# A nanobody against 4a-hydroxytetrahydrobiopterin dehydratase

The surface this nanobody covers takes in the target's N-terminal loop, a pair of strands with their connecting turn, and a later loop running into a helix. The target is 4a-hydroxytetrahydrobiopterin dehydratase from a Nitrospirota bacterium. All structures and binding outcomes here are computed predictions, not measurements.

Target: METAMDSGWIESGSAIEREFTFSSYLDGAKFAATVAEKAEEVAHHPDIVIGYKKVKIITTTHDRGDTVTQKDINLANEIDTLYQAG

Starting nanobody: QVQLQESGGGLVQPGGSLRLSCAASGSIFSIGIMGWYRQVPGKERELVATILRDGNTDFADSARGRFTISRGNAKNTVYLQMNNLKPEDTAVYYCWSLSRGPDGGQTWGQGTQVTVSS

The predicted pose of the binder on its target:
């Protein structure tokens, strides 16, 4: 009965982040684009870092002095769902 | 692995105050964010307050201005001071933490009951 947030999310500085892995670079880039679309929909935008066969997502709330808020946790849950669906 | 233990819950009258404490044990150097959630039976858990290792805090709108959160000097203890309590604050309060190291993940306490009733 915990939140849906995956165990891969960790605190990093004033943010939370998770690294997602993929079988190809292109699949990672497509995932990143899907995350960006969700970010626009919910008006809360993470940093998306596309590496070789992996994507790191970093989210924090800047207008609260760079801290983790419910917006970040909600976004993390949405991103986890997008990853599981792909 | 981190274990979290809450204390300080109880019954108070409206307008009263309570101070909740949460102590972490185990792999305490991996603890990053600490905070508090609360849950009314039949509803989803609600984030109440967070505190990062650097001291930055945030609060749900329902708690802002009435609650404060602080962290002990060793970073493995967190406190929630709840003032001007209202009946709608009645819930089980869970201590929560998120890892800051490569051993990621979140940990929950067992919960402490807070009841605000005359």
């Amino acid at each position: 009965m915990e939140t849906a947030m995956d165990s891969g999310w960790i605190e990093s500085g004033s943010a939370i982040e998770r690294e997602f892995t993929f079988s190809s670079y292109l699949d990672g880039a497509k995932f990143a684009a899907t995350v960006a679309e969700k970010a626009e929909e919910v008006a809360h935008h993470p940093d998306i870092v596309i590496g070789y066969k992996k994507v790191k997502i970093i989210t924090t709330t800047h207008d609260r002095g760079d801290t983790v808020t419910q917006k970040d946790i909600n976004l993390a849950n949405e991103i986890d769902t997008l990853y599981q669906a792909g | 692995q981190v274990q979290l233990q809450e204390s300080g819950g109880g019954l108070v009258q409206p307008g009263g105050s309570l101070r909740l404490s949460c102590a972490a044990s185990g792999s305490i150097f991996s603890i990053g964010i600490m905070g508090w959630y609360r849950q009314v039976p039949g509803k989803e858990r609600e984030l109440v307050a967070t505190i990062l290792r650097d001291g930055n805090t945030d609060f749900a709108d329902s708690a802002r201005g009435r609650f404060t959160i602080s962290r002990g000097n060793a970073k493995n203890t967190v406190y929630l001071q709840m003032n001007n309590l209202k009946p709608e604050d009645t819930a089980v309060y869970y201590c929560w933490s998120l890892s800051r190291g490569p051993d990621g993940g979140q940990t929950w306490g067992q919960g402490t009951q807070v009841t605000v009733s005359s």

Numbering is sequential along each chain, not by an antibody scheme. Each variant mutates the best nanobody so far, the incumbent, and is judged against it.

## CDR2 and CDR3 across the site

Binder Asp58, in CDR2, forms a salt bridge with target Arg64 and rests against target Thr67 and Thr69. Is p.Asp58Leu affinity-enhancing, affinity-reducing or neutral? Affinity-reducing, by prediction. No reliable pose emerges, plausibly because leucine cannot pair with the arginine's charge.

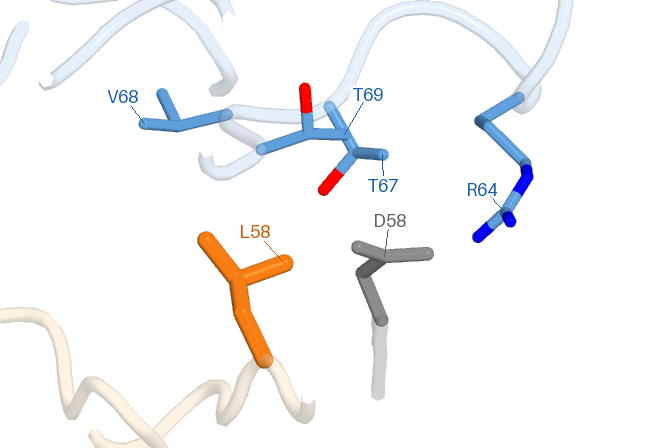
The p.Asp58Leu site, with the old side chain gray, the new one orange, and target Arg64, Thr67, Val68 and Thr69 blue. The close-ups each come from a single predicted structure, whose polar contacts are dashed; the discussion ignores those that don't recur across predictions.

In CDR3, Leu98 touches target Met5, Ile10, Glu11 and Ile16. Should we prioritize p.Leu98His? No, predicted binding falls. The binder's placement becomes uncertain; polar histidine probably suits this largely hydrophobic patch poorly.

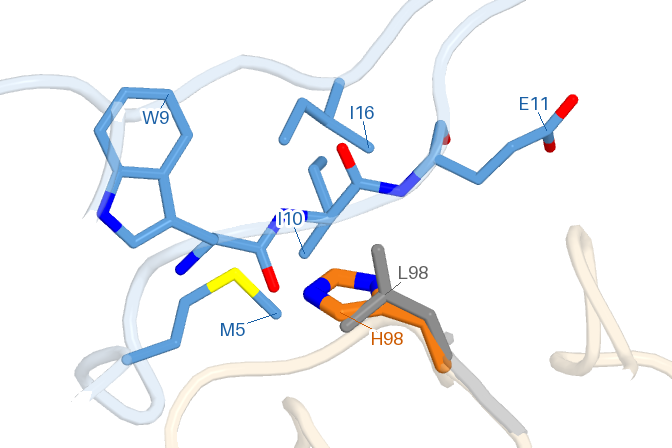
The p.Leu98His variant laid onto the earlier pose, with target Met5, Ile10, Glu11 and Ile16.

Binder Ser99 shares a backbone hydrogen bond with target Glu11. Would p.Ser99Pro make a stronger or weaker candidate? Stronger, the prediction suggests, and it becomes the incumbent. Proline keeps that bond and touches target Ile10, while binder Arg53 gains a backbone bond to target Glu11. Proline may steady the loop, outweighing a few lost CDR3 contacts.

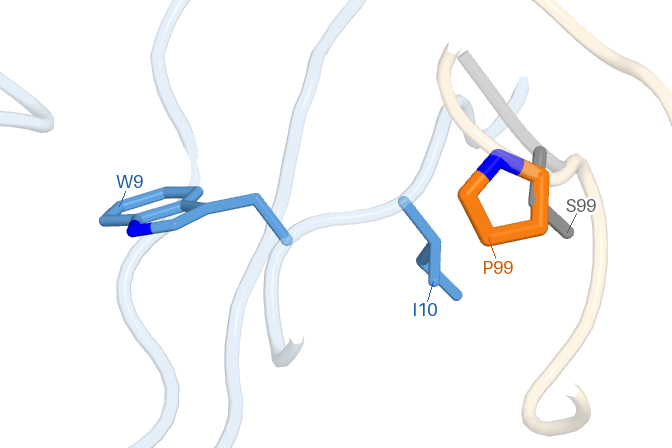
The p.Ser99Pro mutation beside target Trp9 and Ile10.

Binder Leu98 and Gln106 now contact target Met5, and Pro99 holds target Ile10 and Glu11. How would you classify p.Leu98Phe, p.Pro99Glu and p.Gln106Gly together? As sharply reducing predicted affinity. No dependable pose remains. Crowding, charge repulsion or a lost hydrogen bond could each contribute.

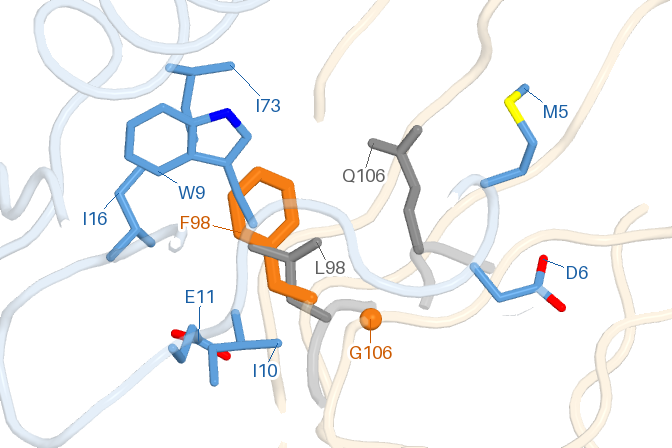
The p.Leu98Phe and p.Gln106Gly mutations near target Met5, Trp9, Ile10 and Ile16.

## CDR2 and its neighbours

Binder Thr50 hydrogen-bonds to the backbone of target Val68. Does p.Thr50Leu deserve priority? Yes, predicted binding rises greatly, and we carry it forward. Leucine lies against target Thr69 and the pose shifts, bringing framework Tyr37 and Leu47 to target Asn77 and Ile73, respectively. A hydrophobic side chain seems to seat the binder better by the helix.

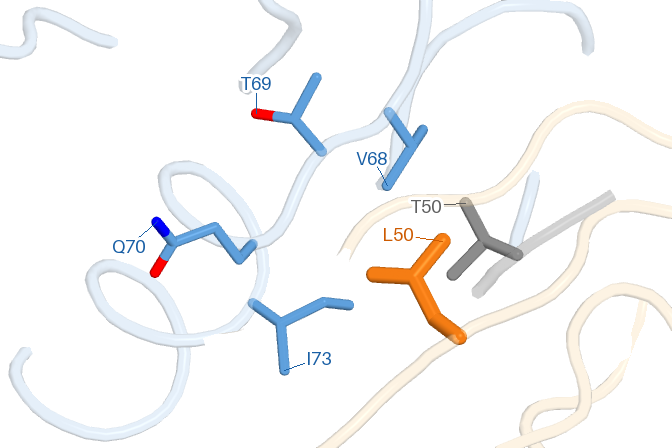
The p.Thr50Leu mutation with target Val68, Thr69, Gln70 and Ile73.

Binder Leu52 leans on target Val68. Would p.Leu52Gln bind more strongly or more weakly? More weakly, as modelled. Glutamine adds hydrogen bonds to target Glu11 and the Val68 backbone, but binder Leu98 leaves target Ile10 and Ile16. That lost packing may cost more than the bonds repay.

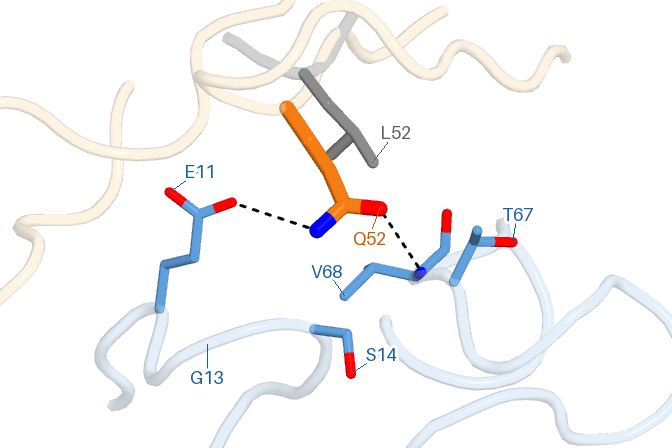
The p.Leu52Gln mutation among target Glu11, Ser14, Thr67 and Val68.

Binder Asp58 now contacts target Arg64, Thr69 and Gln70, while CDR3's Pro102 grazes target Ile10. Do p.Asp58Asn and p.Pro102Ile enhance, reduce or preserve affinity? They greatly reduce it in the prediction. Asparagine trades the salt bridge for a hydrogen bond, and isoleucine stays peripheral. The missing charge is the likelier cause, given the earlier leucine result at 58.

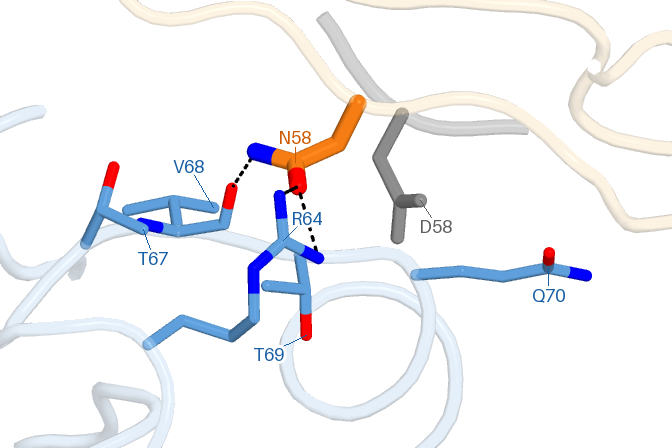
The p.Asp58Asn mutation facing target Arg64, Val68, Thr69 and Gln70.

CDR1's Ile33 touches target Glu11 and Val68, binder Leu52 touches that same valine, and binder Asp54 has no lasting partner. Should we prioritize p.Ile33Leu, p.Leu52Gln and p.Asp54Asn combined? Yes, computed binding rises, and all three enter the incumbent. Leu33 adds a backbone bond to target Glu11; Gln52 fits against target Glu11, Thr67 and Val68, bonding to the valine's backbone; Asn54 skims target Ser14. Since glutamine alone does worse, its value may depend on its neighbours, or the other mutations may outweigh its cost.

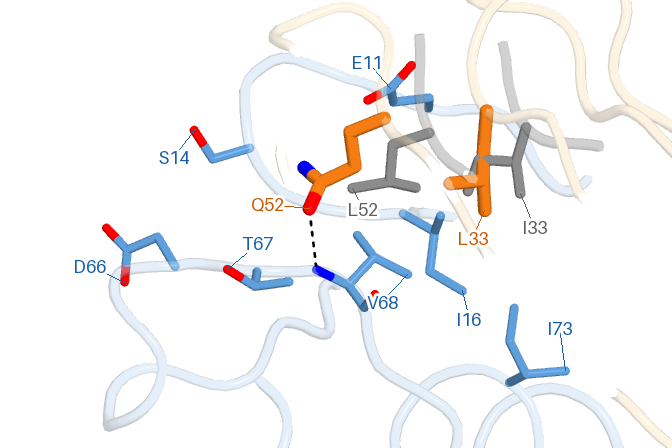
The p.Leu52Gln and p.Ile33Leu mutations with target Glu11, Ser14, Thr67 and Val68.

## The rim of the interface

Gly101, in CDR3, only brushes target Ile10. Is p.Gly101Phe a stronger or weaker candidate? Neither; it is predicted to be about equivalent, so the incumbent stays. The ring scarcely reaches that isoleucine either, and probably finds little surface to bury.

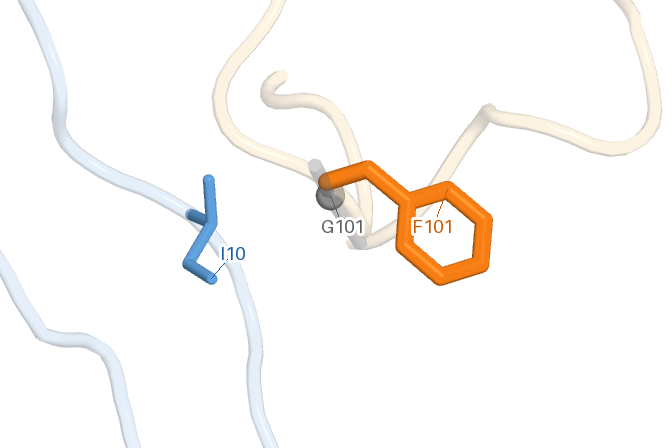
The p.Gly101Phe mutation near target Ile10.

Binder Asn56 touches and hydrogen-bonds to target Thr67. Which affinity category fits p.Asn56Asp? Reducing, according to the computation. Aspartate loses the bond and only grazes target Asp66 and Thr67; the two acids may repel.

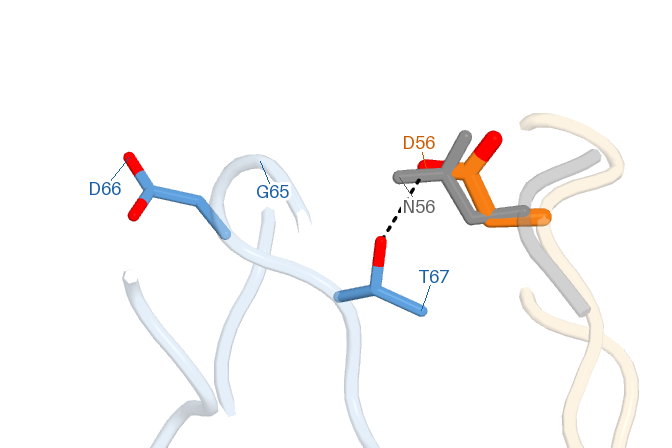
The p.Asn56Asp mutation beside target Gly65, Asp66 and Thr67.

## Between the target's strands and helix

Binder Leu33 sits against target Glu11 and Val68. Is p.Leu33Tyr worth prioritizing? No, predicted binding falls steeply. The binder finds no convincing placement, perhaps because the ring is too bulky here.

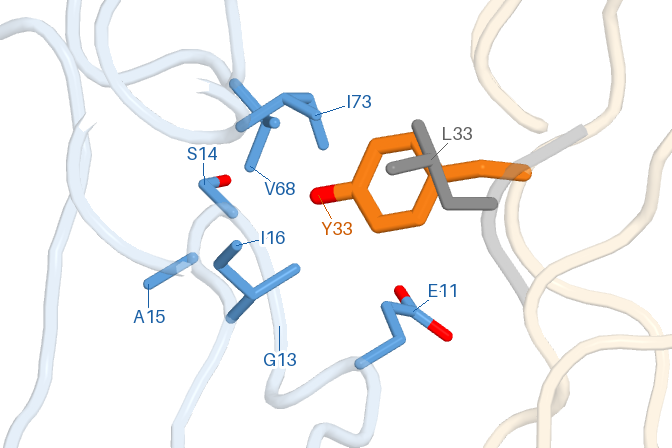
The p.Leu33Tyr mutation amid target Glu11, Ile16, Val68 and Ile73.

Binder Leu33 and Pro99 both bond to target Glu11 through their backbones. Would p.Leu33Asn with p.Pro99Tyr be stronger or weaker? Far weaker, the prediction indicates. The pose is unresolved. Lost hydrophobic packing or a looser CDR3 might be responsible, but we cannot separate them.

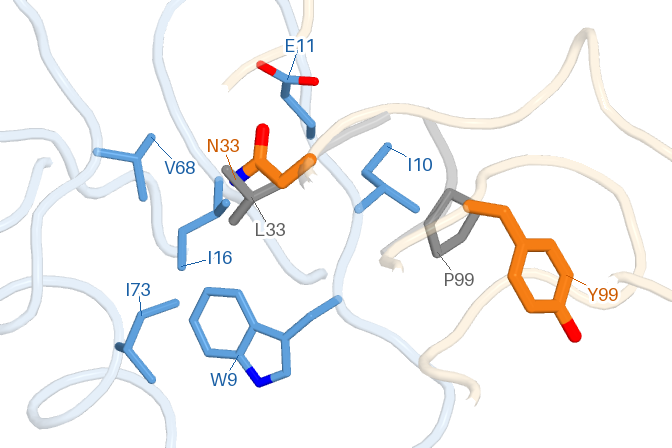
The p.Leu33Asn and p.Pro99Tyr variant laid onto the earlier pose, with target Ile10, Glu11 and Val68.

Binder Gln52 contacts target Glu11, Thr67 and Val68, Pro99 bonds to target Glu11, and Gln106 touches target Met5. How would you classify p.Gln52Tyr, p.Pro99Phe and p.Gln106Trp together? Strongly affinity-reducing, as computed. In a shifted pose, Tyr52 meets target Glu11 and Ser14, and Trp106 reaches target Trp9, Ala76 and Asn77. Phe99 has no stable partner, and binder Leu47 and Leu50 lose packing, so the rings apparently displace more useful contacts.

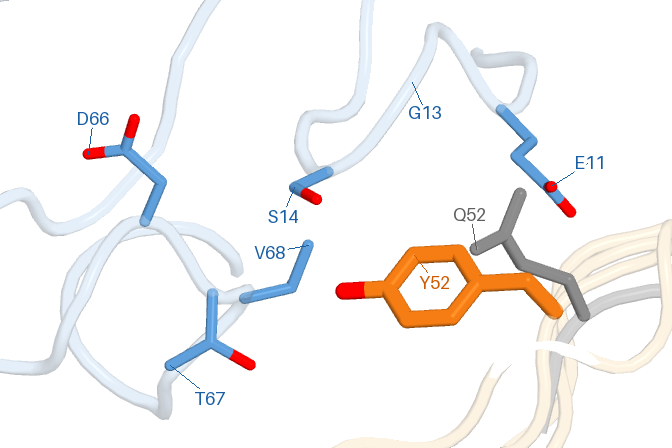
The p.Gln52Tyr mutation, with the old binder laid onto the new pose, near target Glu11, Ser14 and Val68.

Binder Leu50 nestles against target Thr69 and Ile73. Should p.Leu50Ser take priority? No, modelled binding falls. Serine only skims target Val68, and is probably too small and polar to replace leucine.

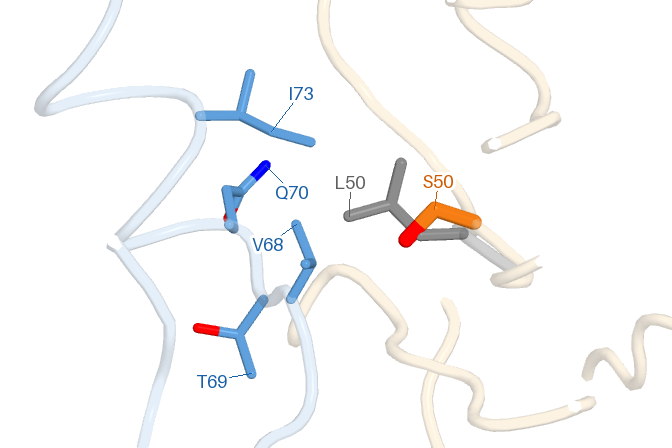
The p.Leu50Ser mutation by target Val68, Thr69 and Ile73.

## CDR3 and CDR1 along the target's strands

Binder Asp103 hardly reaches target Ile10. Would p.Asp103Gly strengthen or weaken the candidate? Neither; predicted binding is about the same, and the incumbent stands. Glycine makes no persistent contact, suggesting there is little here to lose.

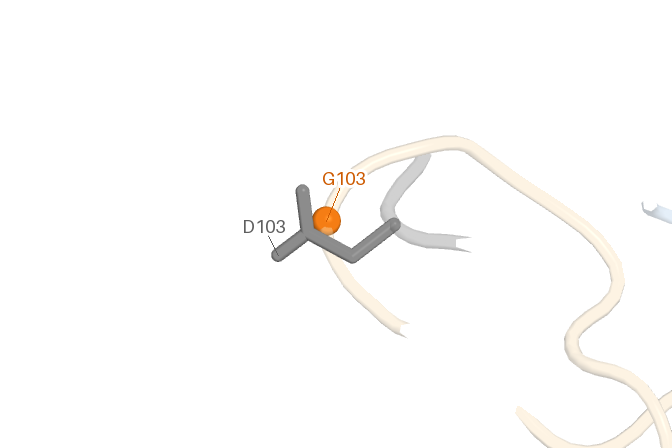
The p.Asp103Gly mutation, with no target residue close enough to draw.

Binder Leu33 holds target Glu11 and Val68, and Asn56 bonds to target Thr67. Are p.Leu33Trp and p.Asn56Asp jointly enhancing, reducing or neutral? Heavily reducing for predicted affinity. No trustworthy pose forms. The aspartate alone does less harm, so tryptophan's bulk probably adds to the damage.

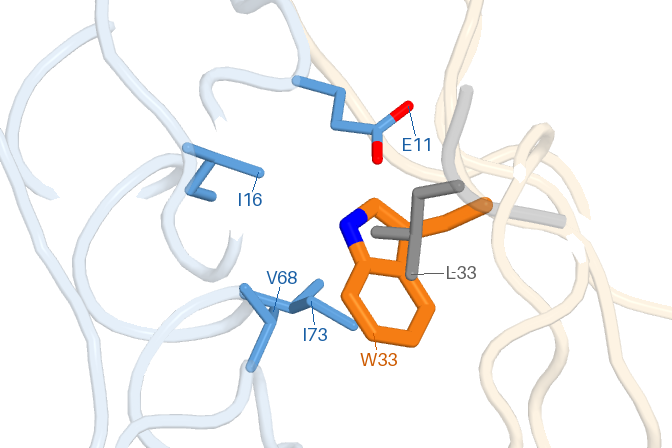
The p.Leu33Trp mutation with target Glu11, Ile16, Val68 and Ile73.

Binder Gly101 grazes target Ile10, while Gly105 makes backbone bonds with target Ser7 and Trp9. Should we prioritize p.Gly101Val with p.Gly105Gln? Yes, expected binding rises, and both are kept. Valine stays marginal and glutamine has no steady contact, yet binder Leu98 gains target Ile10 and Ile16, and Gln106 bonds to the backbone of target Asp6. Replacing one or both glycines may favor a better-fitting loop shape.

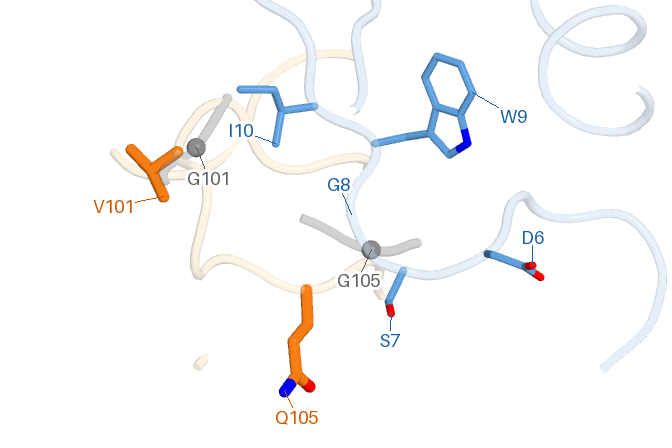
The p.Gly105Gln and p.Gly101Val mutations along target Asp6, Ser7, Trp9 and Ile10.

Binder Leu33 still contacts target Glu11 and Val68. Is the reversion p.Leu33Ile stronger or weaker? Neither; it is modelled as roughly equivalent, so leucine stays. Isoleucine makes the same contacts, suggesting either isomer fits.

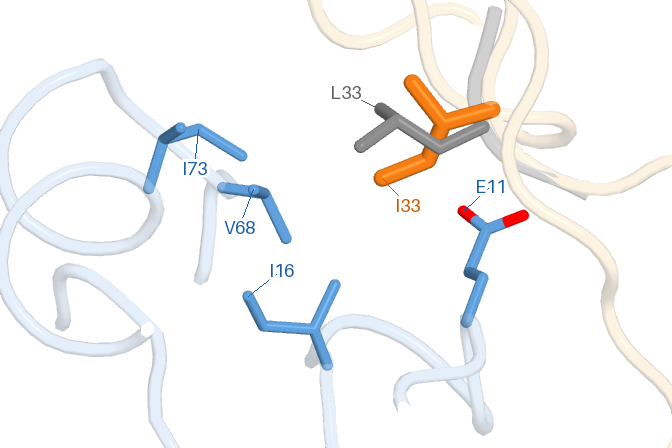
The p.Leu33Ile mutation near target Glu11, Ile16 and Val68.

## The whole interface

The best design carries p.Ile33Leu, p.Thr50Leu, p.Leu52Gln, p.Asp54Asn, p.Ser99Pro, p.Gly101Val and p.Gly105Gln. It is predicted to bind far better than the start, with a confidently modelled interface.

Final nanobody: QVQLQESGGGLVQPGGSLRLSCAASGSIFSIGLMGWYRQVPGKERELVALIQRNGNTDFADSARGRFTISRGNAKNTVYLQMNNLKPEDTAVYYCWSLPRVPDGQQTWGQGTQVTVSS

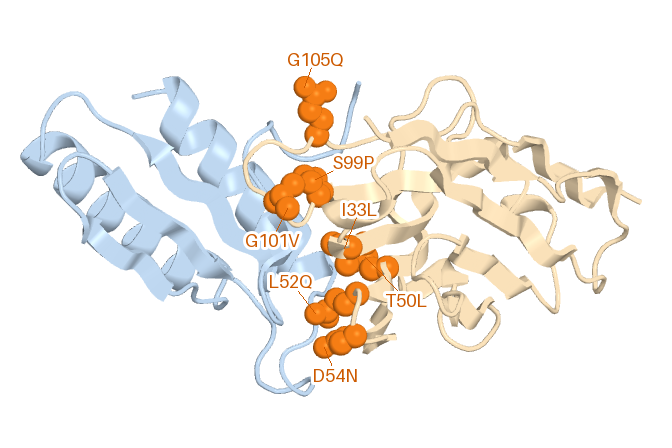
The final complex, with the target pale blue, the binder pale orange, and side chains that differ from the start as orange spheres.

What does this target want? The predictions favor medium-sized aliphatic side chains at three binder positions: leucine or isoleucine at 33 against target Glu11 and Val68, leucine at 50 against target Thr69 and Ile73, and leucine at 98 among target Met5, Trp9, Ile10 and Ile16. Around these, they favor aspartate at 58 for target Arg64, neutral asparagine at 56 for target Thr67, and proline at 99, whose backbone pairs with target Glu11.

Binder Gln52, Asn54, Val101 and Gln105 are supported only in combinations, while positions 101 and 103 appear tolerant. The predictions argue against aromatic rings at 33, small polar residues at 50, an acid at 56, losing the charge at 58, and histidine at 98. They also caution against adding hydrogen bonds at the expense of packing elsewhere.